Shaping a nanobody against a clostridial zinc-binding domain

A phenylalanine on a helix, with a leucine next to it, marks the site considered here. The target is a ClpX-type ZB domain-containing protein from Clostridia, possibly just one domain of it, and the binder is a 120-residue nanobody. Nothing here was made or tested: structures and binding effects alike are predictions.

Target sequence: MDASRCLRCGNALTPDDTGAHRKLVNRGATAFICVRCLAGFLGVTEPFLREKIEYFRKSGCTLFQLQSSGDL

Starting nanobody: QVQLQESGGGLVQAGGSLRLSCAASGSDSIFIVMGWYRQAPGKQRELVAHSRLYLESEYADSVKGRFTISRDNAKNTVYLQMNSLKPEDTAVYYCNARGLDSLLRILDYWGQGTQVTVSS

Co-folded model of the target and the binder:
């Protein structure tokens, strides 16, 4: 089981993907679905769920403390 | 296996109240998504309310302010408090629970339905 990829769609996972899965499904998860697939499971849109992720980040949730290092 | 059992339906006069219950059995874990749908004769099944464990509840516009979804996780039960009932609320009400299996596939579970009839 490849924990670096979404188990539903196969896309590469980001820290926000795994953080959202742990926050909203199973804190102890070792296999994940991405935010797009998770939005489908929860019955919400992906943009809505990404806004909730930003809310959690700004509220201090440690699952979302890491940001992409692609910015210099 | 997972079974959902609705109760609390019946006949009530317009303006009255009912409380629906849906008890889940056969699962060791709490469902992340539970909700209520309804289907009136000749119409498609429509969402009434969703309870999501870590997100706010969602309501159909036609029931906002009148209906409240809640849960008791210790009893693995979801409730729908229905106030200010109207004849248009007459339908079979179905409980839904949504889970993920060990392969993270989406599983939907449905109750058998409970009739709500609102007389004028």
């Amino acid at each position: 089981m490849d924990a670096s990829r979404c188990l539903r769609c196969g896309n590469a996972l980001t820290p926000d993907d795994t953080g959202a899965h742990r926050k909203l499904v199973n804190r102890g998860a070792t296999a994940f679905i991405c935010v797009r697939c998770l939005a489908g499971f929860l019955g919400v849109t992906e943009p809505f769920l990404r806004e909730k992720i930003e809310y959690f980040r700004k509220s201090g949730c440690t699952l979302f403390q890491l940001q992409s290092s692609g910015d210099l | 296996q997972v079974q959902l059992q609705e109760s609390g339906g019946g006949l009530v006069q317009a303006g009255g109240s009912l409380r629906l219950s849906c008890a889940a059995s056969g699962s060791d874990s709490i469902f992340i998504v539970m909700g209520w749908y309804r289907q009136a004769p000749g119409k498609q099944r429509e969402l009434v309310a969703h309870s999501r464990l870590y997100l706010e509840s969602e309501y159909a516009d036609s029931v906002k302010g009148r209906f409240t979804i809640s849960r008791d996780n210790a009893k693995n039960t979801v409730y729908l408090q229905m106030n200010s009932l109207k004849p248009e609320d007459t339908a079979v009400y179905y409980c839904n629970a949504r889970g993920l299996d060990s392969l993270l596939r989406i599983l939907d579970y449905w109750g058998q339905g409970t009739q709500v009839t609102v007389s004028s």

Numbering runs sequentially along each chain and follows no antibody scheme. The phenylalanine is target F41, contacted at the outset by the nanobody's I32 and V33 in CDR1 and R98, L100 and I106 in CDR3. Mutations are always in the nanobody, and target residues are labelled as such. Each design is built from and compared with the reference, the best design up to that point, beginning with the starting nanobody.

What does R52→S/R98→Q do? R52 in CDR2 hydrogen bonds to the backbone of target L42, while R98 bonds to the backbone of target F41 and lies against that residue.

Result: The design is expected to be a far weaker binder. It cannot be placed reliably on the target, so its contacts are unknown. Giving up both backbone bonds at once may leave it poorly anchored.

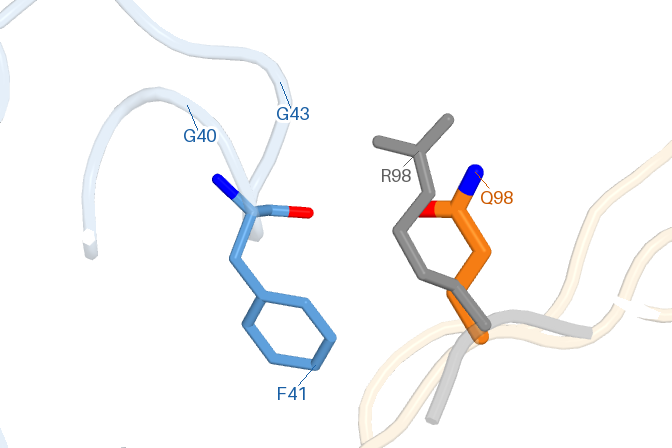
R98→Q, overlaid on the starting pose near target G40, F41 and G43, with the old side chain gray, the new one orange and the target blue. Each close-up shows one of several predicted models, with close polar atoms joined by dashes; the text counts only contacts that most of the models share.

And R52→I/E58→Q/D108→S? Besides R52 with its backbone bond, this replaces E58 in CDR2, which grazes target G43, and D108 in CDR3, which has no lasting contact.

Result: The combination is computed to be highly favorable and becomes the reference. I52 rests on target L42, Q58 reaches target V44 and F48, and S108 stays clear. Nearby, Y54, L55 and E56 gain target K23, F56 and F48 respectively, though V33 leaves target F41. Uncharged side chains probably suit this hydrophobic patch, but no single mutation can take the credit.

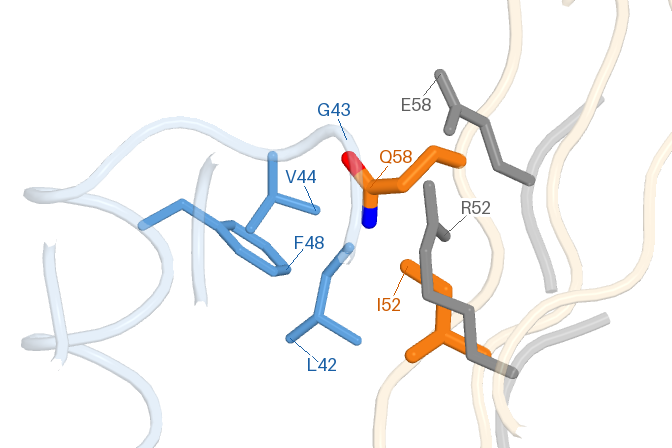
R52→I and E58→Q beside target L42, G43, V44 and F48.

How does I32→L/Q58→I/S108→D fare? I32 lies against target V25 and F41, Q58 against target V44 and F48, and S108 touches nothing steadily.

Result: It is less likely to bind, by the model. L32 and I58 keep the same partners, but Y54 loses target K23, and R98 loses a backbone bond it makes to target L42 in the reference. A small shift in seating may be responsible.

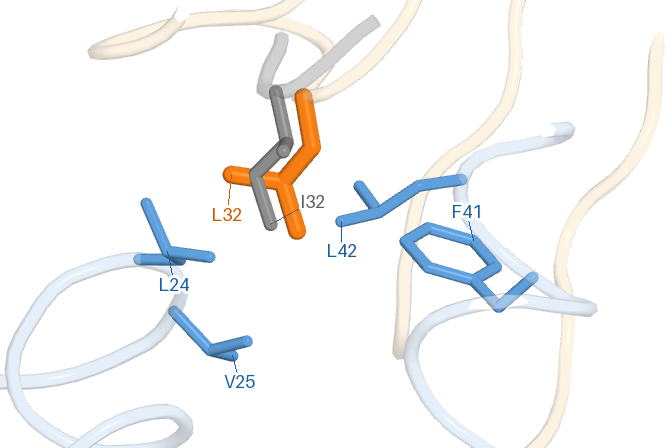
I32→L among target L24, V25, F41 and L42.

What about L100→A/L104→I in CDR3? L100 covers target V25 and F41, and L104 nestles among target L7, H21, A31, F32 and I33.

Result: A weaker binder is expected. A100 has no steady partner, I104 touches target L7 and forms a backbone bond to target R8, and Y54 loses target K23. Uncovering the hydrophobic surface beneath position 100 is a plausible cost, though the two effects are not separated.

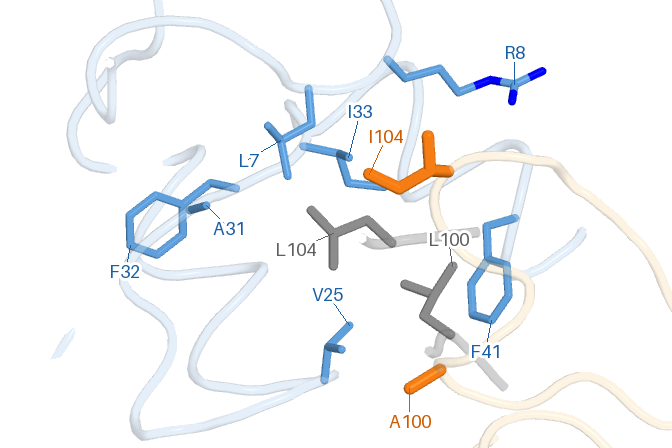
L100→A and L104→I with target L7, R8, V25, A31, F32, I33 and F41.

What follows from V33→P/L100→Q? V33 contacts target L42, and L100 spans target V25 and F41.

Result: The pair is computed to be strongly unfavorable. P33 touches target F41 and L42, but Q100 only brushes target V25 and N26. A polar amide is probably a poor cover for this surface, and proline may also strain CDR1.

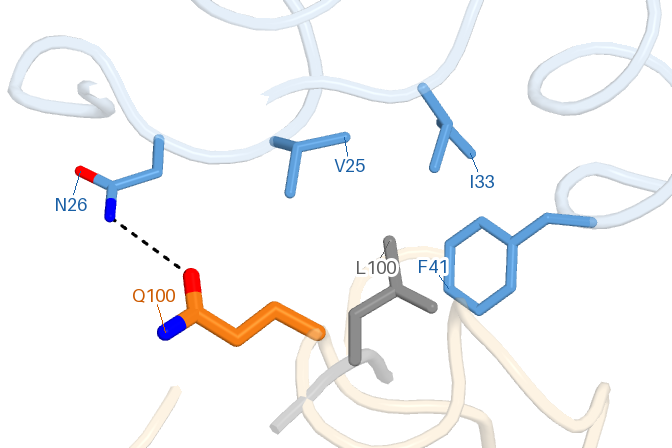
L100→Q near target V25, N26, I33 and F41.

Consider R98→E/R105→M: what changes? R98 leans on target F41 and bonds to the backbone of target F41 and L42, while R105, also in CDR3, skims target R8.

Result: This design is far less likely to bind, by the model. E98 hardly reaches target F41, M105 remains marginal, Y54 loses target K23, and E56 and Q58 lose target F48. Arginine can donate hydrogen bonds to backbone carbonyls and glutamate cannot, which likely explains much of the drop.

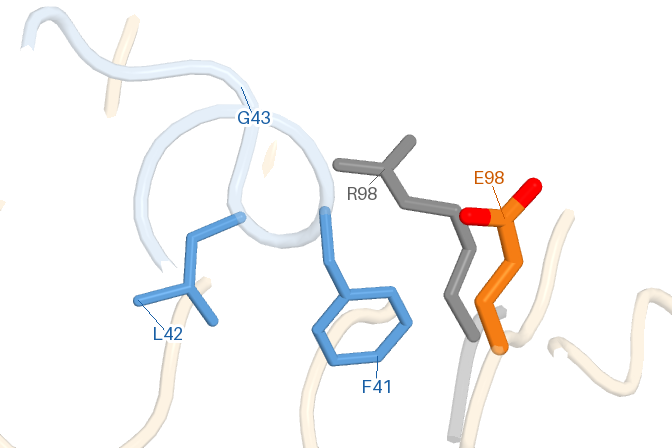
R98→E beside target F41, L42 and G43.

How about I32→V/R98→L? I32 touches target V25 and F41, and R98 supplies both backbone bonds and contact with target F41.

Result: The design is expected to be a weaker binder. V32 and L98 both touch target F41, but the contact with target V25 and the backbone bonds disappear, and E56 and Q58 leave target F48. Nonpolar contact alone seems not to replace arginine.

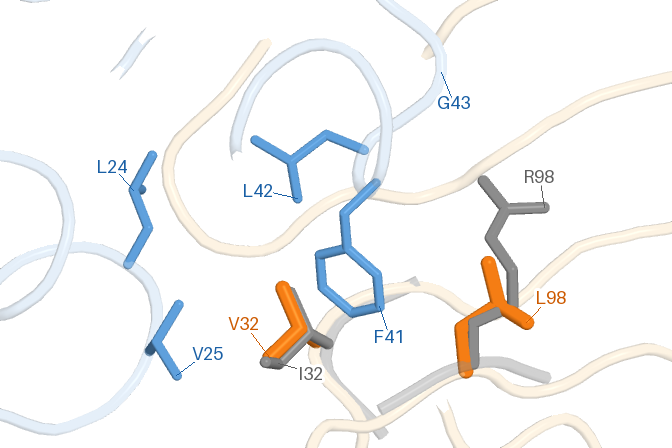
I32→V and R98→L with target L24, V25, F41, L42 and G43.

What is the effect of Y54→G/G99→N? Y54 in CDR2 rests against target K23 and L24, and G99 in CDR3 just grazes target F41.

Result: The change is computed to be favorable, and this is the new reference. G54 only skims target L24 and F56, and N99 stays at the fringe of target F41. The contacts do not explain the gain; perhaps glycine lets CDR2 bend more comfortably.

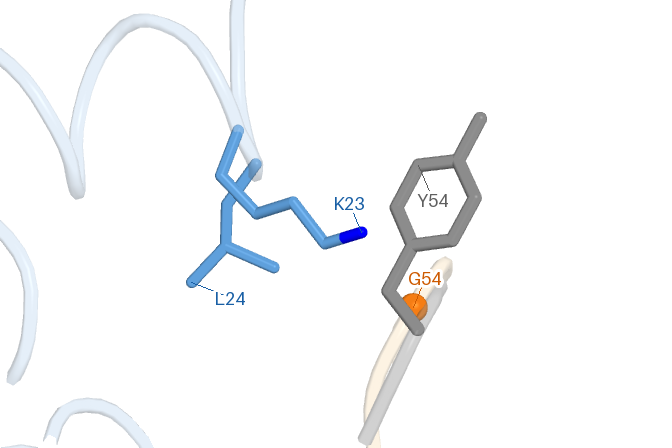
Y54→G next to target K23 and L24.

Where does L103→N/L104→A lead? L103 in CDR3 brushes target L7. L104 sits among target L7, H21, A31, F32 and I33, with a backbone bond to target R8.

Result: The design is about as likely to bind as the reference, by the model, and is not kept. N103 remains peripheral, while A104 touches target L7 and R8 and retains the bond. L100 gains target I33, and E56 loses its close fit against target K52. The bulk at 104 appears dispensable, perhaps because L100 partly takes over.

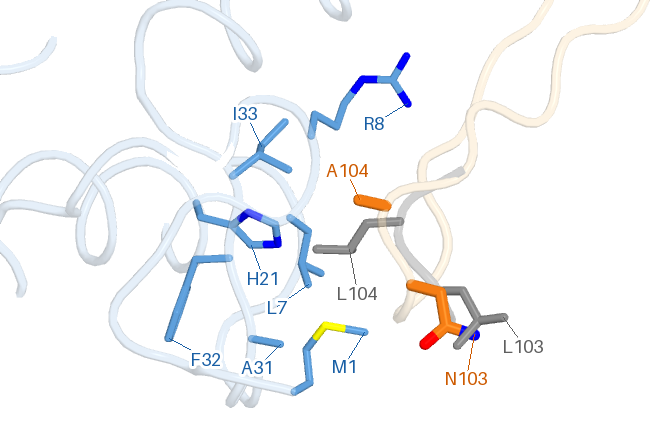
L103→N and L104→A near target L7, R8, H21, A31, F32 and I33.

What of L53→I/R105→Y? L53 in CDR2 lightly touches target L24, as R105 does target R8.

Result: The computed effect is roughly neutral, and the reference stands. I53 is equally marginal and Y105 has no steady contact, so these positions probably contribute little directly.

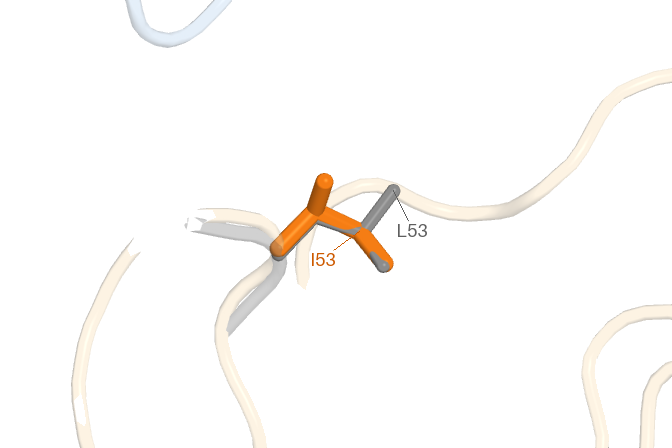
L53→I, with no target residue near enough to show.

How does L100→Q/L103→F compare? L100 lies across target V25 and F41, and L103 is at the edge of target L7.

Result: A much weaker binder is expected. Q100 keeps target F41 but not V25, F103 stays peripheral, and I106 loses its contact with target R8. Glutamine at 100 again accompanies a large drop, suggesting a need for a nonpolar side chain.

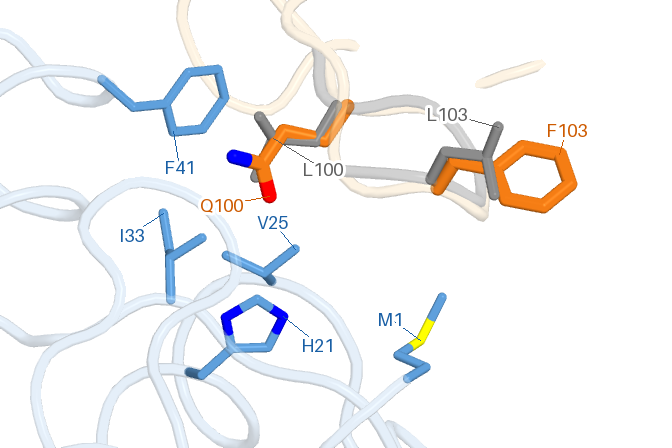
L100→Q and L103→F with target M1, H21, V25, I33 and F41.

What happens with H50→Q/L104→G? H50 in CDR2 lies against target G43, and L104 has its cluster of contacts between target L7 and I33, plus the backbone bond to target R8.

Result: The design is more likely to bind, by the model, and takes over as the reference. Q50 hydrogen bonds to the backbone of target L42 and G43, G104 keeps only the bond to target R8, and L100 gains target I33. Since shrinking 104 earlier came with little change, the new glutamine bonds may be the benefit, though neither mutation is tried alone.

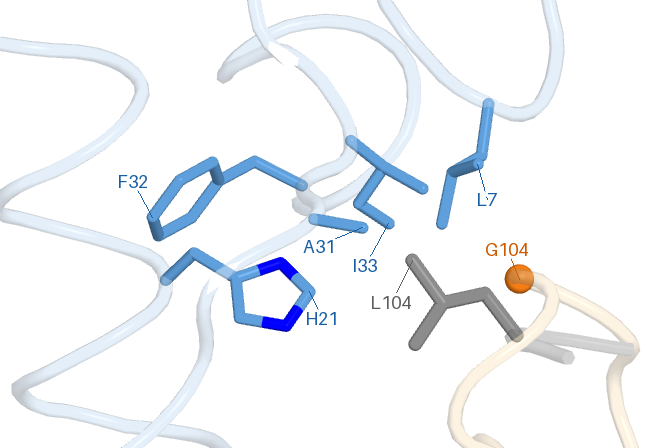
L104→G beside target L7, H21, A31, F32 and I33.

And I52→L/Q58→W? I52 sits on target L42, and Q58 on target V44 and F48.

Result: These mutations are computed to be unfavorable. L52 keeps its partner, but W58 finds no stable contact. V33 regains target F41, while Q50 loses its bond to target G43 and R98 its bond to target L42. Tryptophan may be too bulky to settle here.

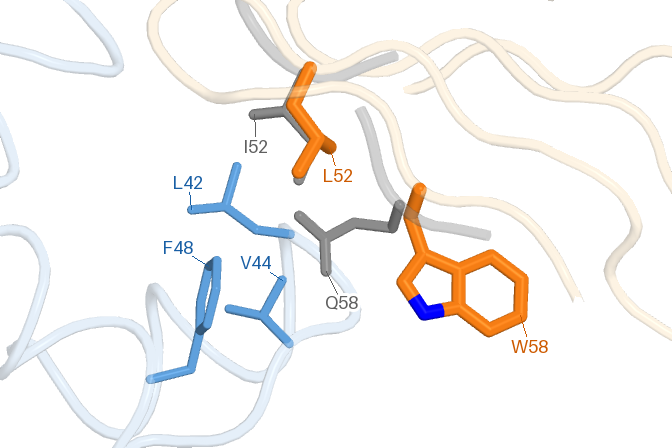
I52→L and Q58→W near target L42, V44 and F48.

What does N99→Y/I106→D bring? N99 skims target F41, and I106 lies against target R8 and F41.

Result: The design is expected to be a weaker binder. Y99 stays marginal, while D106 forms a salt bridge with target R8 and still touches target F41. The ion pair may not repay the cost of placing a charge beside an aromatic ring.

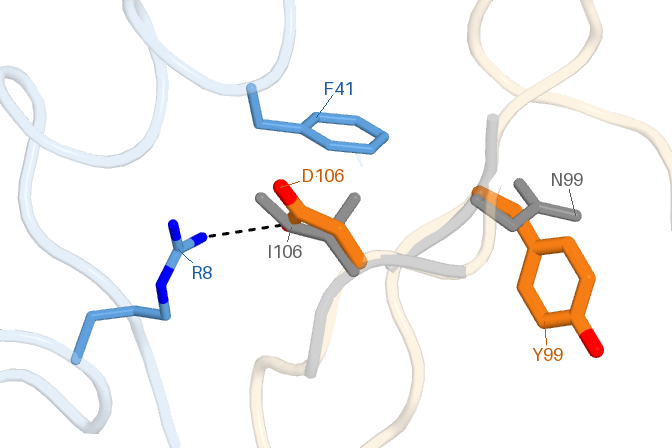
N99→Y and I106→D with target R8 and F41.

How does L55→Q/N99→S turn out? L55 in CDR2 fits among target L24, K52 and F56, whereas N99 hardly meets target F41.

Result: Binding is far less likely, by the model, and no dependable pose emerges. Making L55 polar is the likelier cause, as it has much more hydrophobic contact to lose.

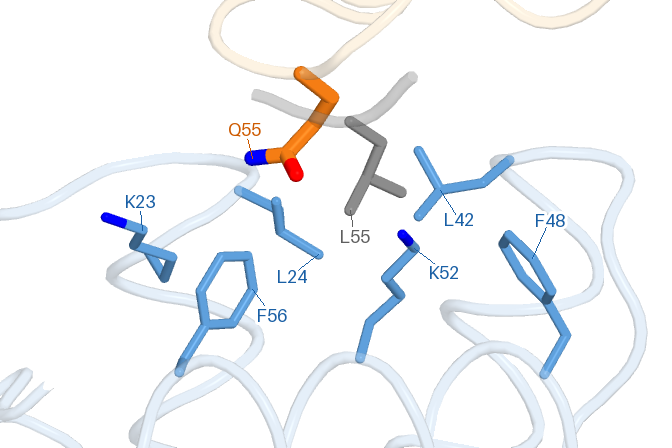
L55→Q among target K23, L24, L42, F48, K52 and F56.

What about L100→W/R105→D? L100 now touches target V25, I33 and F41, and R105 grazes target R8.

Result: The pair is computed to be very unfavorable. W100 keeps those partners and adds target R8, while D105 remains marginal. However, G104 and I106 both lose their hold on target R8, so the large ring may displace the loop; the charge reversal could also contribute.

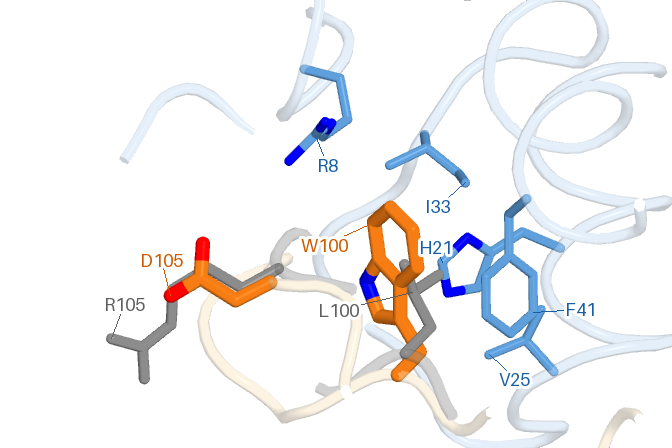
L100→W and R105→D with target R8, H21, V25, I33 and F41.

What comes of I52→T/R98→L/I106→A? I52 contacts target L42, R98 bonds to the backbone of target F41 and L42, and I106 bridges target R8 and F41.

Result: This is expected to be a far weaker binder. T52 still touches target L42, but L98 and A106 keep only contact with target F41. V33 loses target L42, L55 loses target F56, and Q50 its bond to target G43. Thinner packing and missing bonds probably add up.

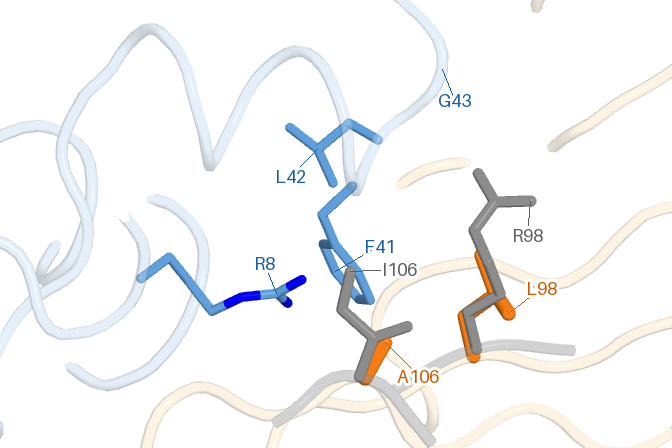
R98→L and I106→A beside target R8, F41, L42 and G43.

How does L55→G/G104→S/I106→T do? L55 meets target L24, K52 and F56, G104 bonds through its backbone to target R8, and I106 touches target R8 and F41.

Result: It is much less likely to bind, by the model. G55 makes no lasting contact. S104 keeps the bond and adds target L7, and T106 bonds to target R8 while touching target F41. Q50 loses its bond to target G43, E56 loses target F48, and L100 loses target I33. The missing leucine at 55 is again a likely cause.

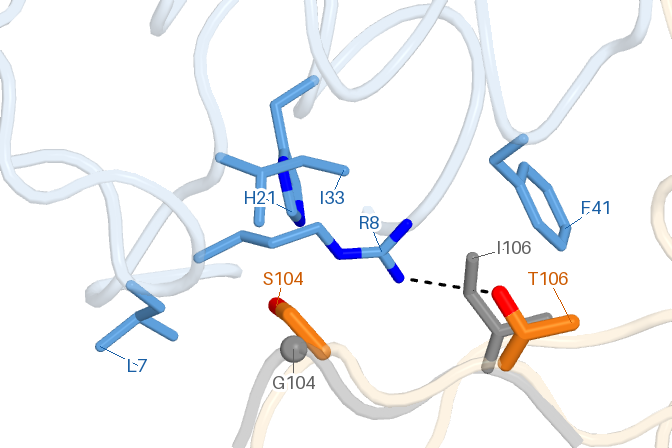
G104→S and I106→T near target L7, R8, H21, I33 and F41.

What does R98→Q/L100→M do? R98 holds the backbone of target F41 and L42, and L100 covers target V25, I33 and F41.

Result: The change is computed to be unfavorable. M100 keeps the leucine's partners, but Q98 touches target F41 without the backbone bonds, and Q50 loses its bond to target G43. Glutamine may be too short to stand in for arginine.

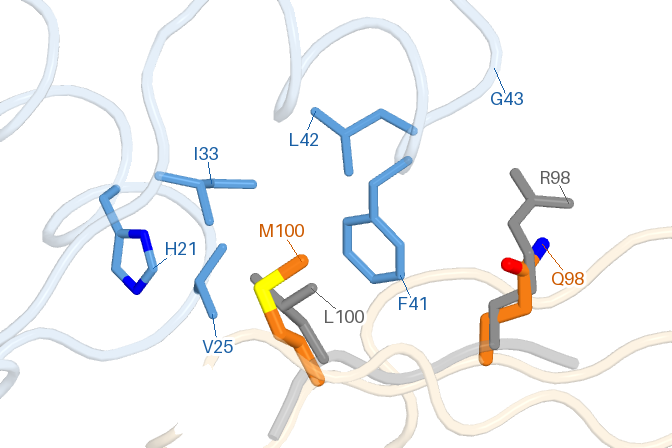
R98→Q and L100→M with target H21, V25, I33, F41, L42 and G43.

The best design overall therefore carries H50→Q/R52→I/Y54→G/E58→Q/G99→N/L104→G/D108→S. Its interface is modelled with confidence, and it is expected to be a far stronger binder than the starting nanobody.

Final nanobody: QVQLQESGGGLVQAGGSLRLSCAASGSDSIFIVMGWYRQAPGKQRELVAQSILGLESQYADSVKGRFTISRDNAKNTVYLQMNSLKPEDTAVYYCNARNLDSLGRILSYWGQGTQVTVSS

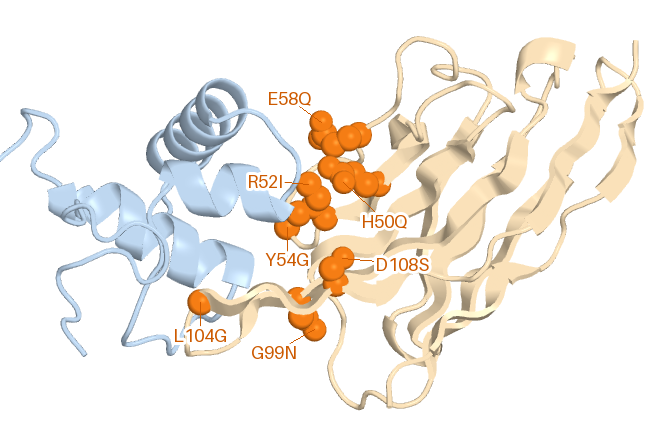
The final complex, with the target pale blue, the nanobody pale orange and the side chains that differ from the start as orange spheres.

What, then, does this target want? The predictions favor hydrogen bond donors aimed at the backbone of target F41, L42 and G43, supplied by R98 and Q50. Around them, they favor medium-sized aliphatic side chains: I32, L100 and I106 on target F41, V33 and I52 on target L42, and L55 among target L24, K52 and F56. Q58 lies against target V44 and F48, and E56 pairs with target K52. Positions 54 and 104 can be glycine, the latter holding target R8 through its backbone.

The predictions argue against replacing R98, making 55 or 100 polar, shrinking those leucines, putting tryptophan at 58 or 100, or trading I106 for a small or charged residue. Because mutations always come in groups, these preferences are inferences, firmest at 55, 98 and 100, where several designs agree.